The target is acylphosphatase from Bacillota: MERNHLIVHGRVQGVGFRASAKQIADELDITGWAKNKSDGTVEIDAEGEGRQLKQFIDKINEGPTPFAKVQALDITEKEVTNSYDSFRTI

The starting binder is a nanobody, numbered sequentially along its chain: EVQLVESGGGLVQPGGSLTLSCAASGFPFSRLTMAWYRQAPGKKRELVAGVNTGGRTYYMDSVKGRFTISRDNAKNSVYLQMNSLRAEDTAVYYCAADDDSDLYGIYWGQGTLVTVSS

Co-folded model of the target and the binder:
Amino acid sequence: MERNHLIVHGRVQGVGFRASAKQIADELDITGWAKNKSDGTVEIDAEGEGRQLKQFIDKINEGPTPFAKVQALDITEKEVTNSYDSFRTI
Amino acid sequence: EVQLVESGGGLVQPGGSLTLSCAASGFPFSRLTMAWYRQAPGKKRELVAGVNTGGRTYYMDSVKGRFTISRDNAKNSVYLQMNSLRAEDTAVYYCAADDDSDLYGIYWGQGTLVTVSS
């Protein structure tokens, strides 16, 4: 189990990003959340197995919906909390 | 200046089918990523389905297996085939387009109303 906190920069709001992040997370058994920030970025907190979490991050970085354009991805490793039972959009 | 014109909306019974069409002009169509959004009363507009320039598709979970997006570059058009329609599919459906070189702008059609009701 690993936990990563992401700040996603680019055209990432209003393009179905959080809903698609949830789809990918559910497929890969990733828990946590995704949130639109007032500065135009998407904040993600994600917990899962290391291999699946890497795959999740790779798919986010690719732009997970047709109109999403990811220009930068700030990643911070964090200690696992074991507090999430699903991946939610908030 | 991309211009998008939707058609095909209407009243349909639950379980029925409907095909939405969107004709695009003002930019080379093969370079446009195309999508359908919808907005129900009192809800935020949501991405329903999309197709990029290479033909890769996206669908929201609630429409997977029921809706199919397709594009016809010879006709400068994108289509949404909607099958097994449900009351919750009732919304104004918007065609949307993005050229790959423009970070800032998504182009929007005027919308076409789909009502699913007995």

However plausible they look, the structures and binding effects described here are computed predictions, not measurements.

## Round 1

The binder gets phenylalanine in place of Thr33, which rests on the target's Pro66 and Phe67, and leucine in place of Met34, which grazes Phe67. Does binding rise?

No, predicted binding falls, and the starting design remains the running best. No reliable pose emerges. The large ring may crowd the target loop, but either mutation could be responsible.

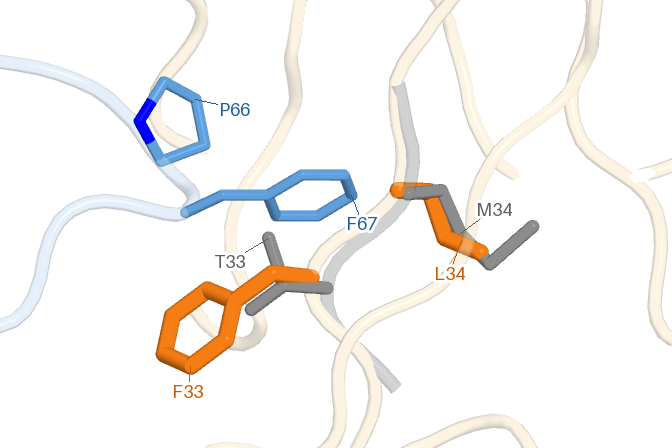
Phenylalanine in place of Thr33 and leucine in place of Met34 are laid onto the earlier pose, with old side chains gray, new ones orange and target Pro66 and Phe67 blue. Throughout, dashed lines are the polar contacts of just the one model drawn; some don't hold up in repeat predictions, and the text doesn't count them.

## Round 2

The binder's Tyr59 makes a backbone hydrogen bond to target Gln23, while its Leu103 brushes target Arg11, Lys69 and Gln71. Can you tell whether leucine in place of Tyr59 and histidine in place of Leu103 improve affinity?

Predicted affinity is steady, so neither is kept. Leu59 retains the bond, as a backbone contact can. His103 finds no lasting partner, and binder Asp99 loses its backbone bond to Lys69.

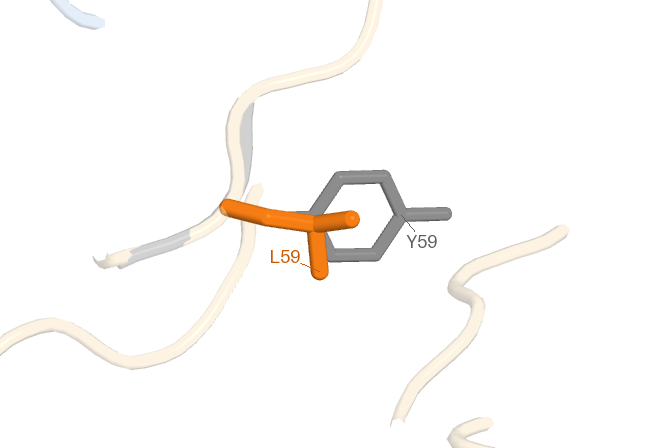
Leucine stands in place of Tyr59, with no target residue near enough to draw.

## Round 3

The binder's Tyr58 lies against target Gln23, Thr65 and Pro66, and its Gly105 just reaches target Arg11. Would you agree that phenylalanine in place of Tyr58 and asparagine in place of Gly105 make a better binder?

The prediction agrees, and both carry forward. Phe58 adds target Ser20, while Asn105 still only grazes Arg11. Binder Met60 and Ile106 gain target Ala19 and Arg11 respectively, and binder Asp100 forms a salt bridge with target Lys69. These gains may outweigh the lost links from binder Leu47 to Thr65 and binder Asp99 to Lys69.

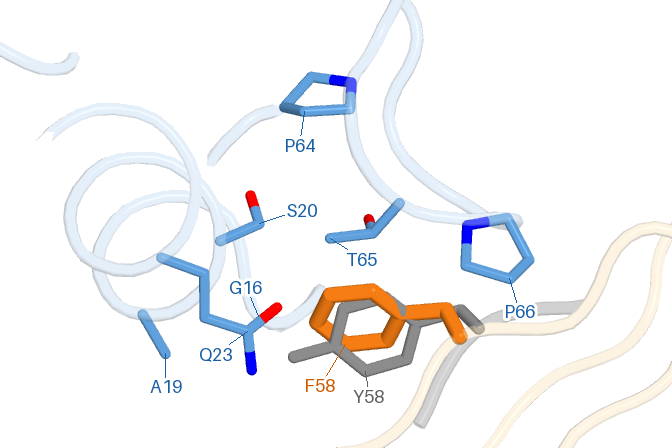
Phenylalanine in place of Tyr58 is shown with target Ser20, Gln23, Thr65 and Pro66.

## Round 4

The binder's Asn52 has no consistent target contact, and its Asp102 makes a backbone hydrogen bond to target Lys69. Should serine in place of Asn52 and threonine in place of Asp102 be avoided?

No, they boost predicted binding and join the running best. Ser52 lightly touches target Pro66, and Thr102 keeps the backbone bond. So small a change in contacts leaves the gain unexplained.

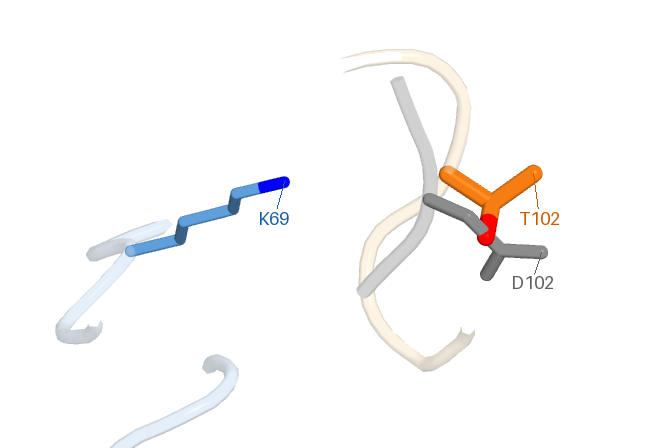
Threonine in place of Asp102 appears beside target Lys69.

## Round 5

The binder's Tyr104 skims the target's Gly10 and Arg11. Does binding rise with tryptophan in place of Tyr104?

No, computed binding stays flat, and tyrosine stays. The larger ring covers target Gly10, Arg11, Lys69 and Gln71. However, binder Thr102 and Leu103 lose backbone bonds to the target, and Leu103 lifts off Lys69, so gains and losses may cancel.

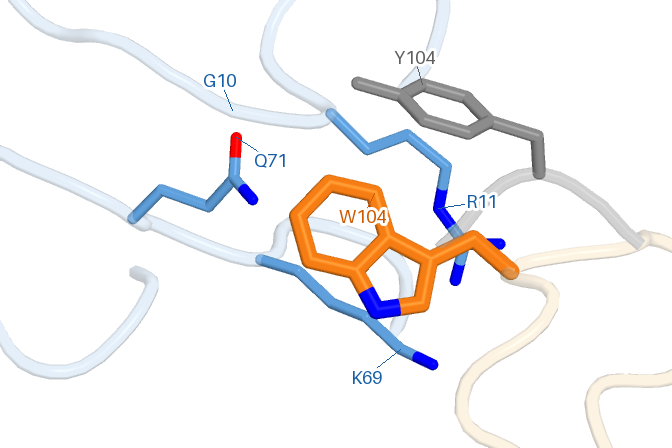
Tryptophan in place of Tyr104 is shown with target Gly10, Arg11, Lys69 and Gln71.

## Round 6

The binder's Phe58 contacts target Ser20, Gln23, Thr65 and Pro66, and its Tyr59 has a backbone bond to Gln23. Would leucine in place of Phe58 and phenylalanine in place of Tyr59 improve affinity?

No, predicted affinity drops sharply, and the pair is discarded. There is no dependable pose. Since position 59 tolerates leucine in round 2, losing the ring at 58 is the likelier cause.

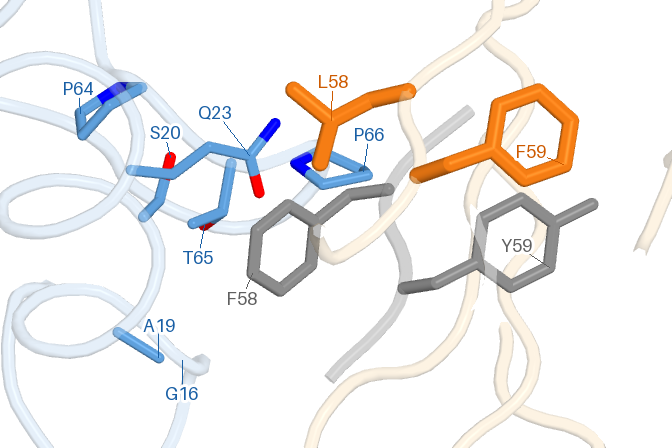
Leucine in place of Phe58 and phenylalanine in place of Tyr59 appear with target Ser20, Gln23, Thr65 and Pro66.

## Round 7

The binder's Gly50 hardly reaches target Pro66. Suppose someone claims that alanine in place of Gly50 beats the running best. Do you agree?

You should, as it is predicted to bind better and is kept. Ala50 now presses against Pro66, as does binder Ser52. The added methyl group probably fills a small gap beside the nonpolar proline ring.

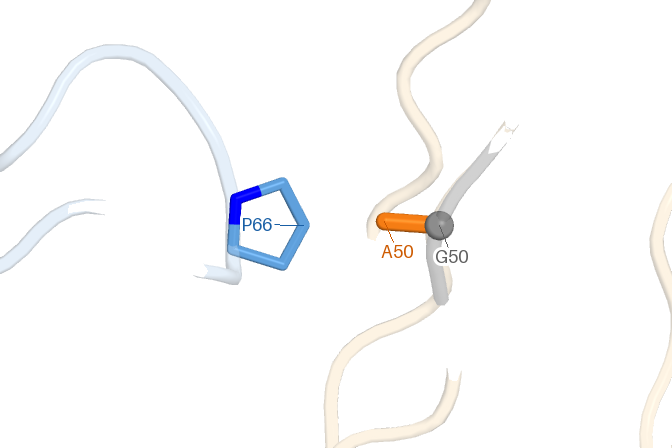
Alanine in place of Gly50 appears beside target Pro66.

## Round 8

The binder's Ala96 and Ile106 both touch target Phe67, and Ile106 also meets target Arg11. Should methionine in place of Ala96 and valine in place of Ile106 be avoided?

Yes, modelled binding drops, so neither is kept. The binder docks differently, with Met96 on target Ala19 and Val106 on target Arg18, Ala19 and Thr89. Methionine may take up room that Phe67 needs.

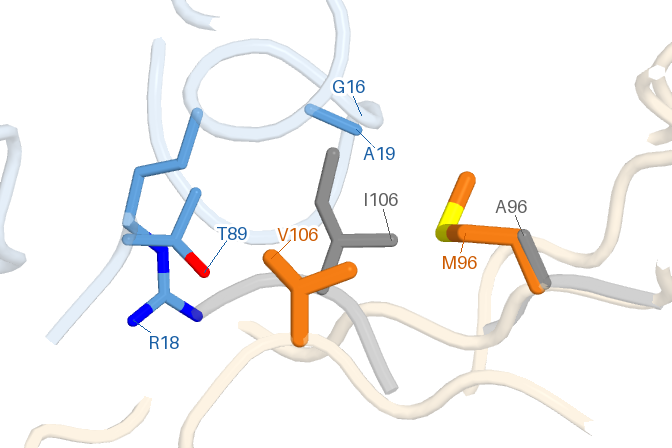
Methionine in place of Ala96 and valine in place of Ile106 appear with target Arg18, Ala19 and Thr89, the old binder laid onto the new pose.

## Round 9

The binder's Arg56 leans on target Pro66, and its Ile106 on target Arg11 and Phe67. Does binding rise with leucine in place of Arg56 and glutamine in place of Ile106?

No, predicted binding falls steeply, and the running best stands. No pose is trustworthy. A polar amide may suit Phe67 poorly, and leucine lacks arginine's reach.

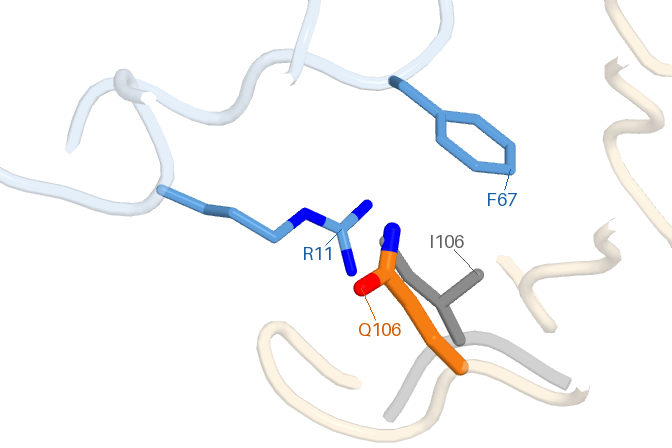
Glutamine in place of Ile106 is shown with target Arg11 and Phe67.

## Round 10

The binder's Thr33 touches target Pro66 and Phe67, while its Phe58 spans target Ala19, Ser20, Gln23, Thr65 and Pro66. Can you say whether asparagine in place of Thr33 and tyrosine in place of Phe58 improve affinity?

Yes, predicted affinity improves, and both carry forward. Asn33 keeps Phe67, Tyr58 keeps Ser20 and Thr65, and binder Leu47 regains Thr65. Binder Met60 leaves Ala19, and binder Asp100 loses its salt bridge. These changes, mostly losses, do not explain the improvement.

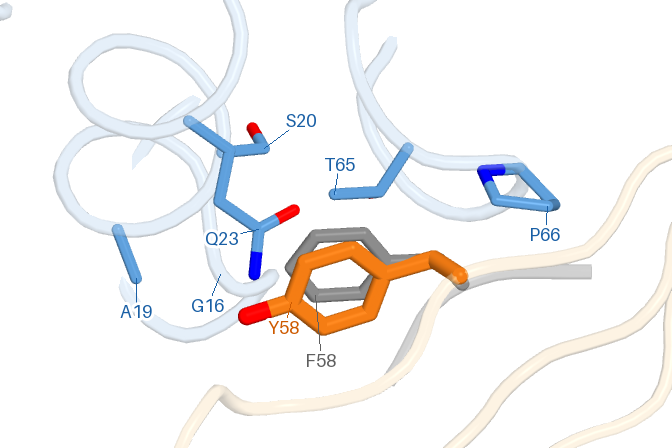
Tyrosine in place of Phe58 appears with target Ala19, Ser20, Gln23, Thr65 and Pro66.

## Round 11

The binder's Ser52 sits against target Pro66, and its Ala96 against target Phe67. Would you agree that tyrosine in place of Ser52 and glycine in place of Ala96 make a better binder?

The prediction disagrees: binding is far worse, and both are dropped. No convincing pose forms. Tyrosine may be too bulky beside Pro66, while glycine removes a methyl group that supports Phe67.

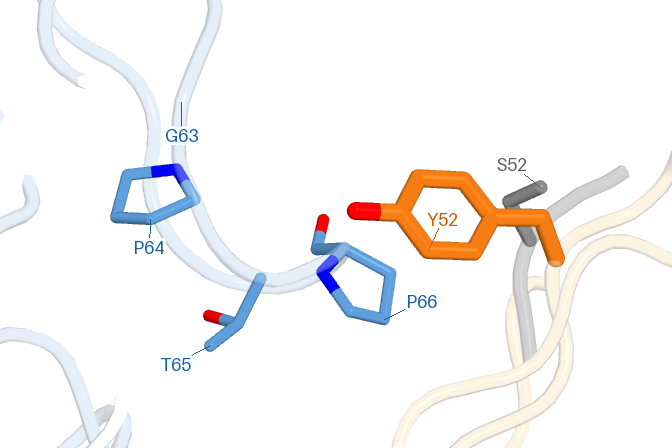
Tyrosine in place of Ser52 is shown with target Gly63, Pro64, Thr65 and Pro66.

## Round 12

The binder's Arg56 now hydrogen-bonds to the backbone of target Gly63 and Pro64 and touches Pro66. The binder's Tyr58 meets target Ser20 and Thr65. Should tryptophan in place of Arg56 and lysine in place of Tyr58 be avoided?

Yes, computed binding drops heavily, and neither is kept. Trp56 lies on Thr65 and Pro66, while Lys58 touches Ser20 and bonds to target Gln23. Binder Asn33 gains Pro66, and binder Tyr37 trades its bond to target Gly14 for contact with Val15. Losing arginine's bonds and the ring at 58 probably outweighs the new contacts.

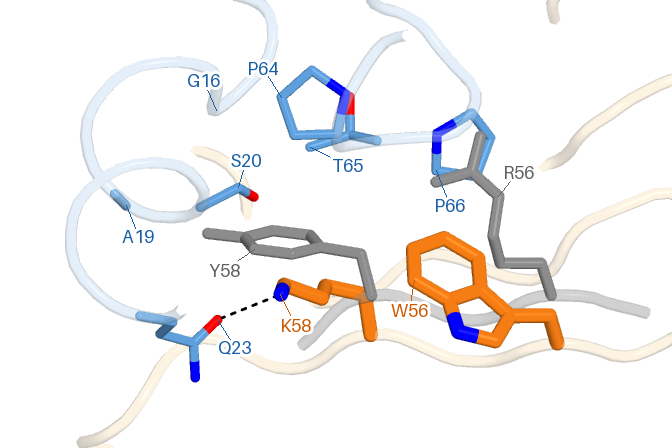
Tryptophan in place of Arg56 and lysine in place of Tyr58 appear with target Ser20, Gln23, Thr65 and Pro66.

## Round 13

The binder's Leu103 and Tyr104 graze target Arg11 and Gln71, and Leu103 also brushes target Lys69. Does binding rise with glutamate in place of Leu103 and aspartate in place of Tyr104?

No, predicted binding falls, and the pair is set aside. Yet Asp104 forms a salt bridge with Arg11, and binder Glu103 and Ser101 gain backbone bonds to Lys69. Perhaps extra charges in an already acidic loop cost more, through repulsion and lost hydration, than they return.

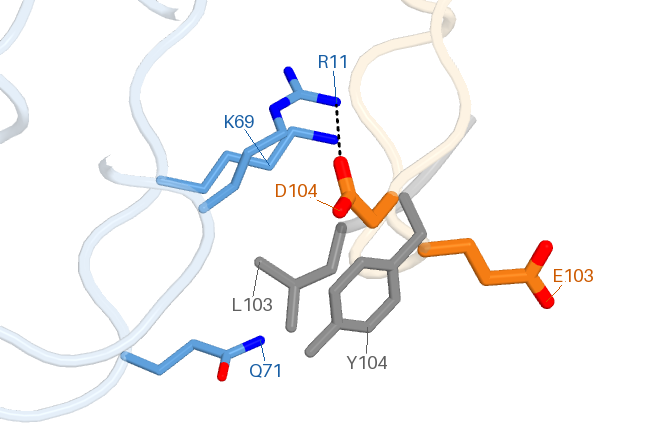
Glutamate in place of Leu103 and aspartate in place of Tyr104 appear with target Arg11, Lys69 and Gln71.

## Round 14

The binder's Tyr58 rests on target Ser20 and Thr65. Can you tell whether phenylalanine in place of Tyr58 improves affinity?

Predicted affinity is steady, so tyrosine remains. Phe58 adds target Ala19 and Gln23, while binder Leu47 slips off Thr65 and binder Arg56 off target Pro66. The hydroxyl seems dispensable, which points to Asn33 as the likelier source of the gain in round 10.

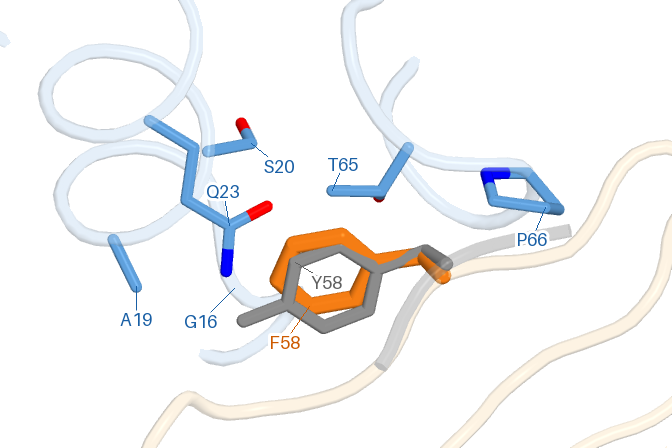
Phenylalanine in place of Tyr58 is shown with target Ala19, Ser20, Gln23 and Thr65.

## Round 15

The binder's Arg56 holds target Gly63, Pro64 and Pro66, and its Asp99 has a backbone bond to target Lys69. Do you agree that lysine in place of Arg56 and serine in place of Asp99 beat the running best?

They do not; predicted binding is worse, and neither stays. Lys56 only skims arginine's partners, and Ser99 has no stable contact. Charge alone may not replace arginine's forked hydrogen-bonding group, though Ser99 could share the blame.

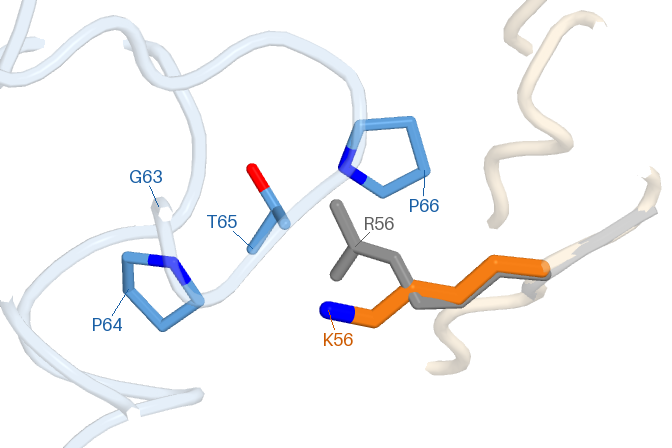
Lysine in place of Arg56 appears with target Gly63, Pro64, Thr65 and Pro66.

## Round 16

The binder's Ala50 meets target Pro66, and its Ala96 meets target Phe67. Should tryptophan in place of Ala50 and tyrosine in place of Ala96 be avoided?

Yes, modelled binding plunges, and the alanines stay. No reliable pose is found, probably because large rings cannot fit spaces suited to methyl groups.

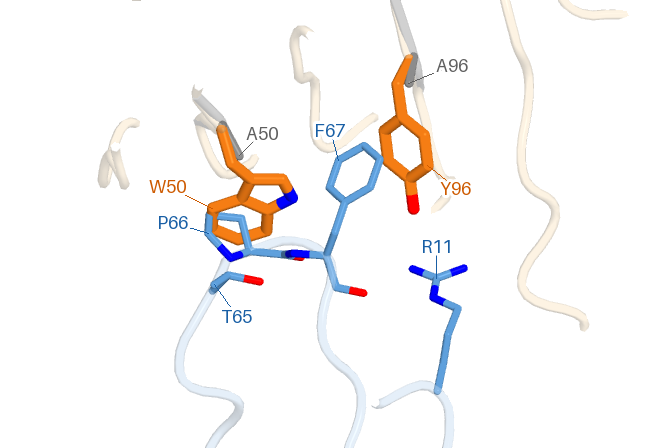
Tryptophan in place of Ala50 and tyrosine in place of Ala96 are laid onto the earlier pose near target Pro66 and Phe67.

## Round 17

The binder gets threonine in place of Arg56, the partner of target Gly63, Pro64 and Pro66, and isoleucine in place of Ala97, which grazes target Phe67. Does binding rise?

No, predicted binding falls far below the running best, which stands. The pose is uncertain. Threonine is probably too short to reach the target backbone, and isoleucine may add crowding.

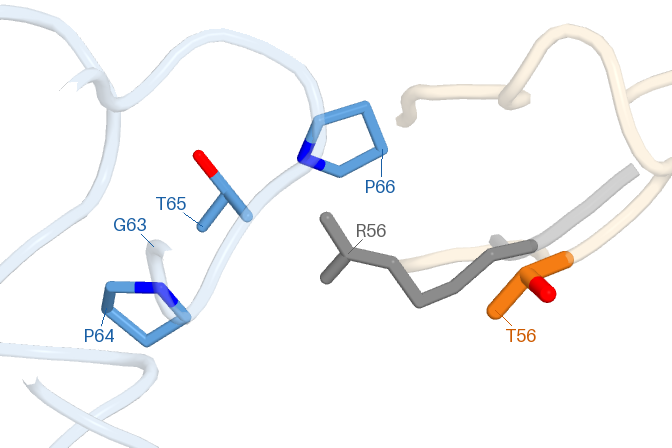
Threonine in place of Arg56 is laid onto the earlier pose near target Gly63, Pro64, Thr65 and Pro66.

## Round 18

The binder's Tyr58 lies against target Ser20 and Thr65. Would you expect asparagine in place of Tyr58 to improve affinity?

Predicted affinity drops sharply, so tyrosine is retained. Asn58 touches only Thr65. Binder Leu47 loses Thr65, binder Arg56 loses target Pro66, and binder Tyr59 loses its bond to target Gln23. The ring appears to brace the surrounding interface.

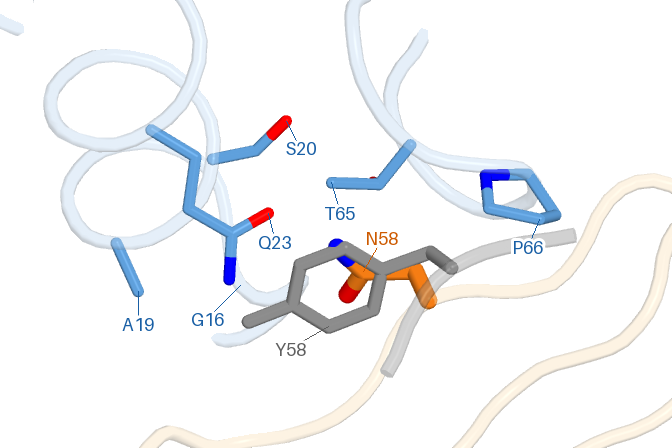
Asparagine in place of Tyr58 is shown with target Ser20, Gln23, Thr65 and Pro66.

## What the predictions favor

The best design overall is predicted to bind far better than the start and carries the mutations to Asn33, Ala50, Ser52, Thr102 and Asn105: EVQLVESGGGLVQPGGSLTLSCAASGFPFSRLNMAWYRQAPGKKRELVAAVSTGGRTYYMDSVKGRFTISRDNAKNSVYLQMNSLRAEDTAVYYCAADDDSTLYNIYWGQGTLVTVSS

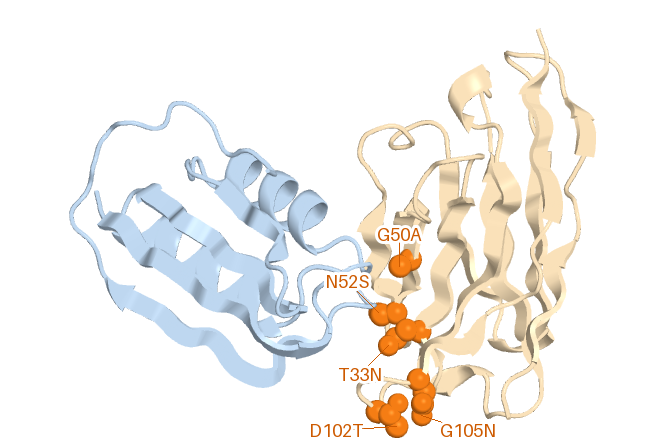
The final complex shows the target in pale blue and the binder in pale orange, with side chains that differ from the start as orange spheres.

The predictions favor a close fit around the target's Pro66 and Phe67. Binder Asn33, Ala35, Tyr37, Ala96, Asp98 and Ile106 surround Phe67, while the binder's small Ala50 and Ser52 meet Pro66. They also favor arginine at binder position 56, bonding to the target loop's backbone, and tyrosine or phenylalanine at 58, bridging that loop and the helix bearing Ser20.

On the target's basic side, Arg11 and Lys69 form salt bridges with binder Asp98, and Lys69 takes backbone bonds from binder positions 99 and 102. The predictions discourage adding acids at 103 and 104 together, or giving up the ring at 58. Judging from paired mutations, they also disfavor bulk at 50, 52 or 96 and replacing Arg56 or Ile106.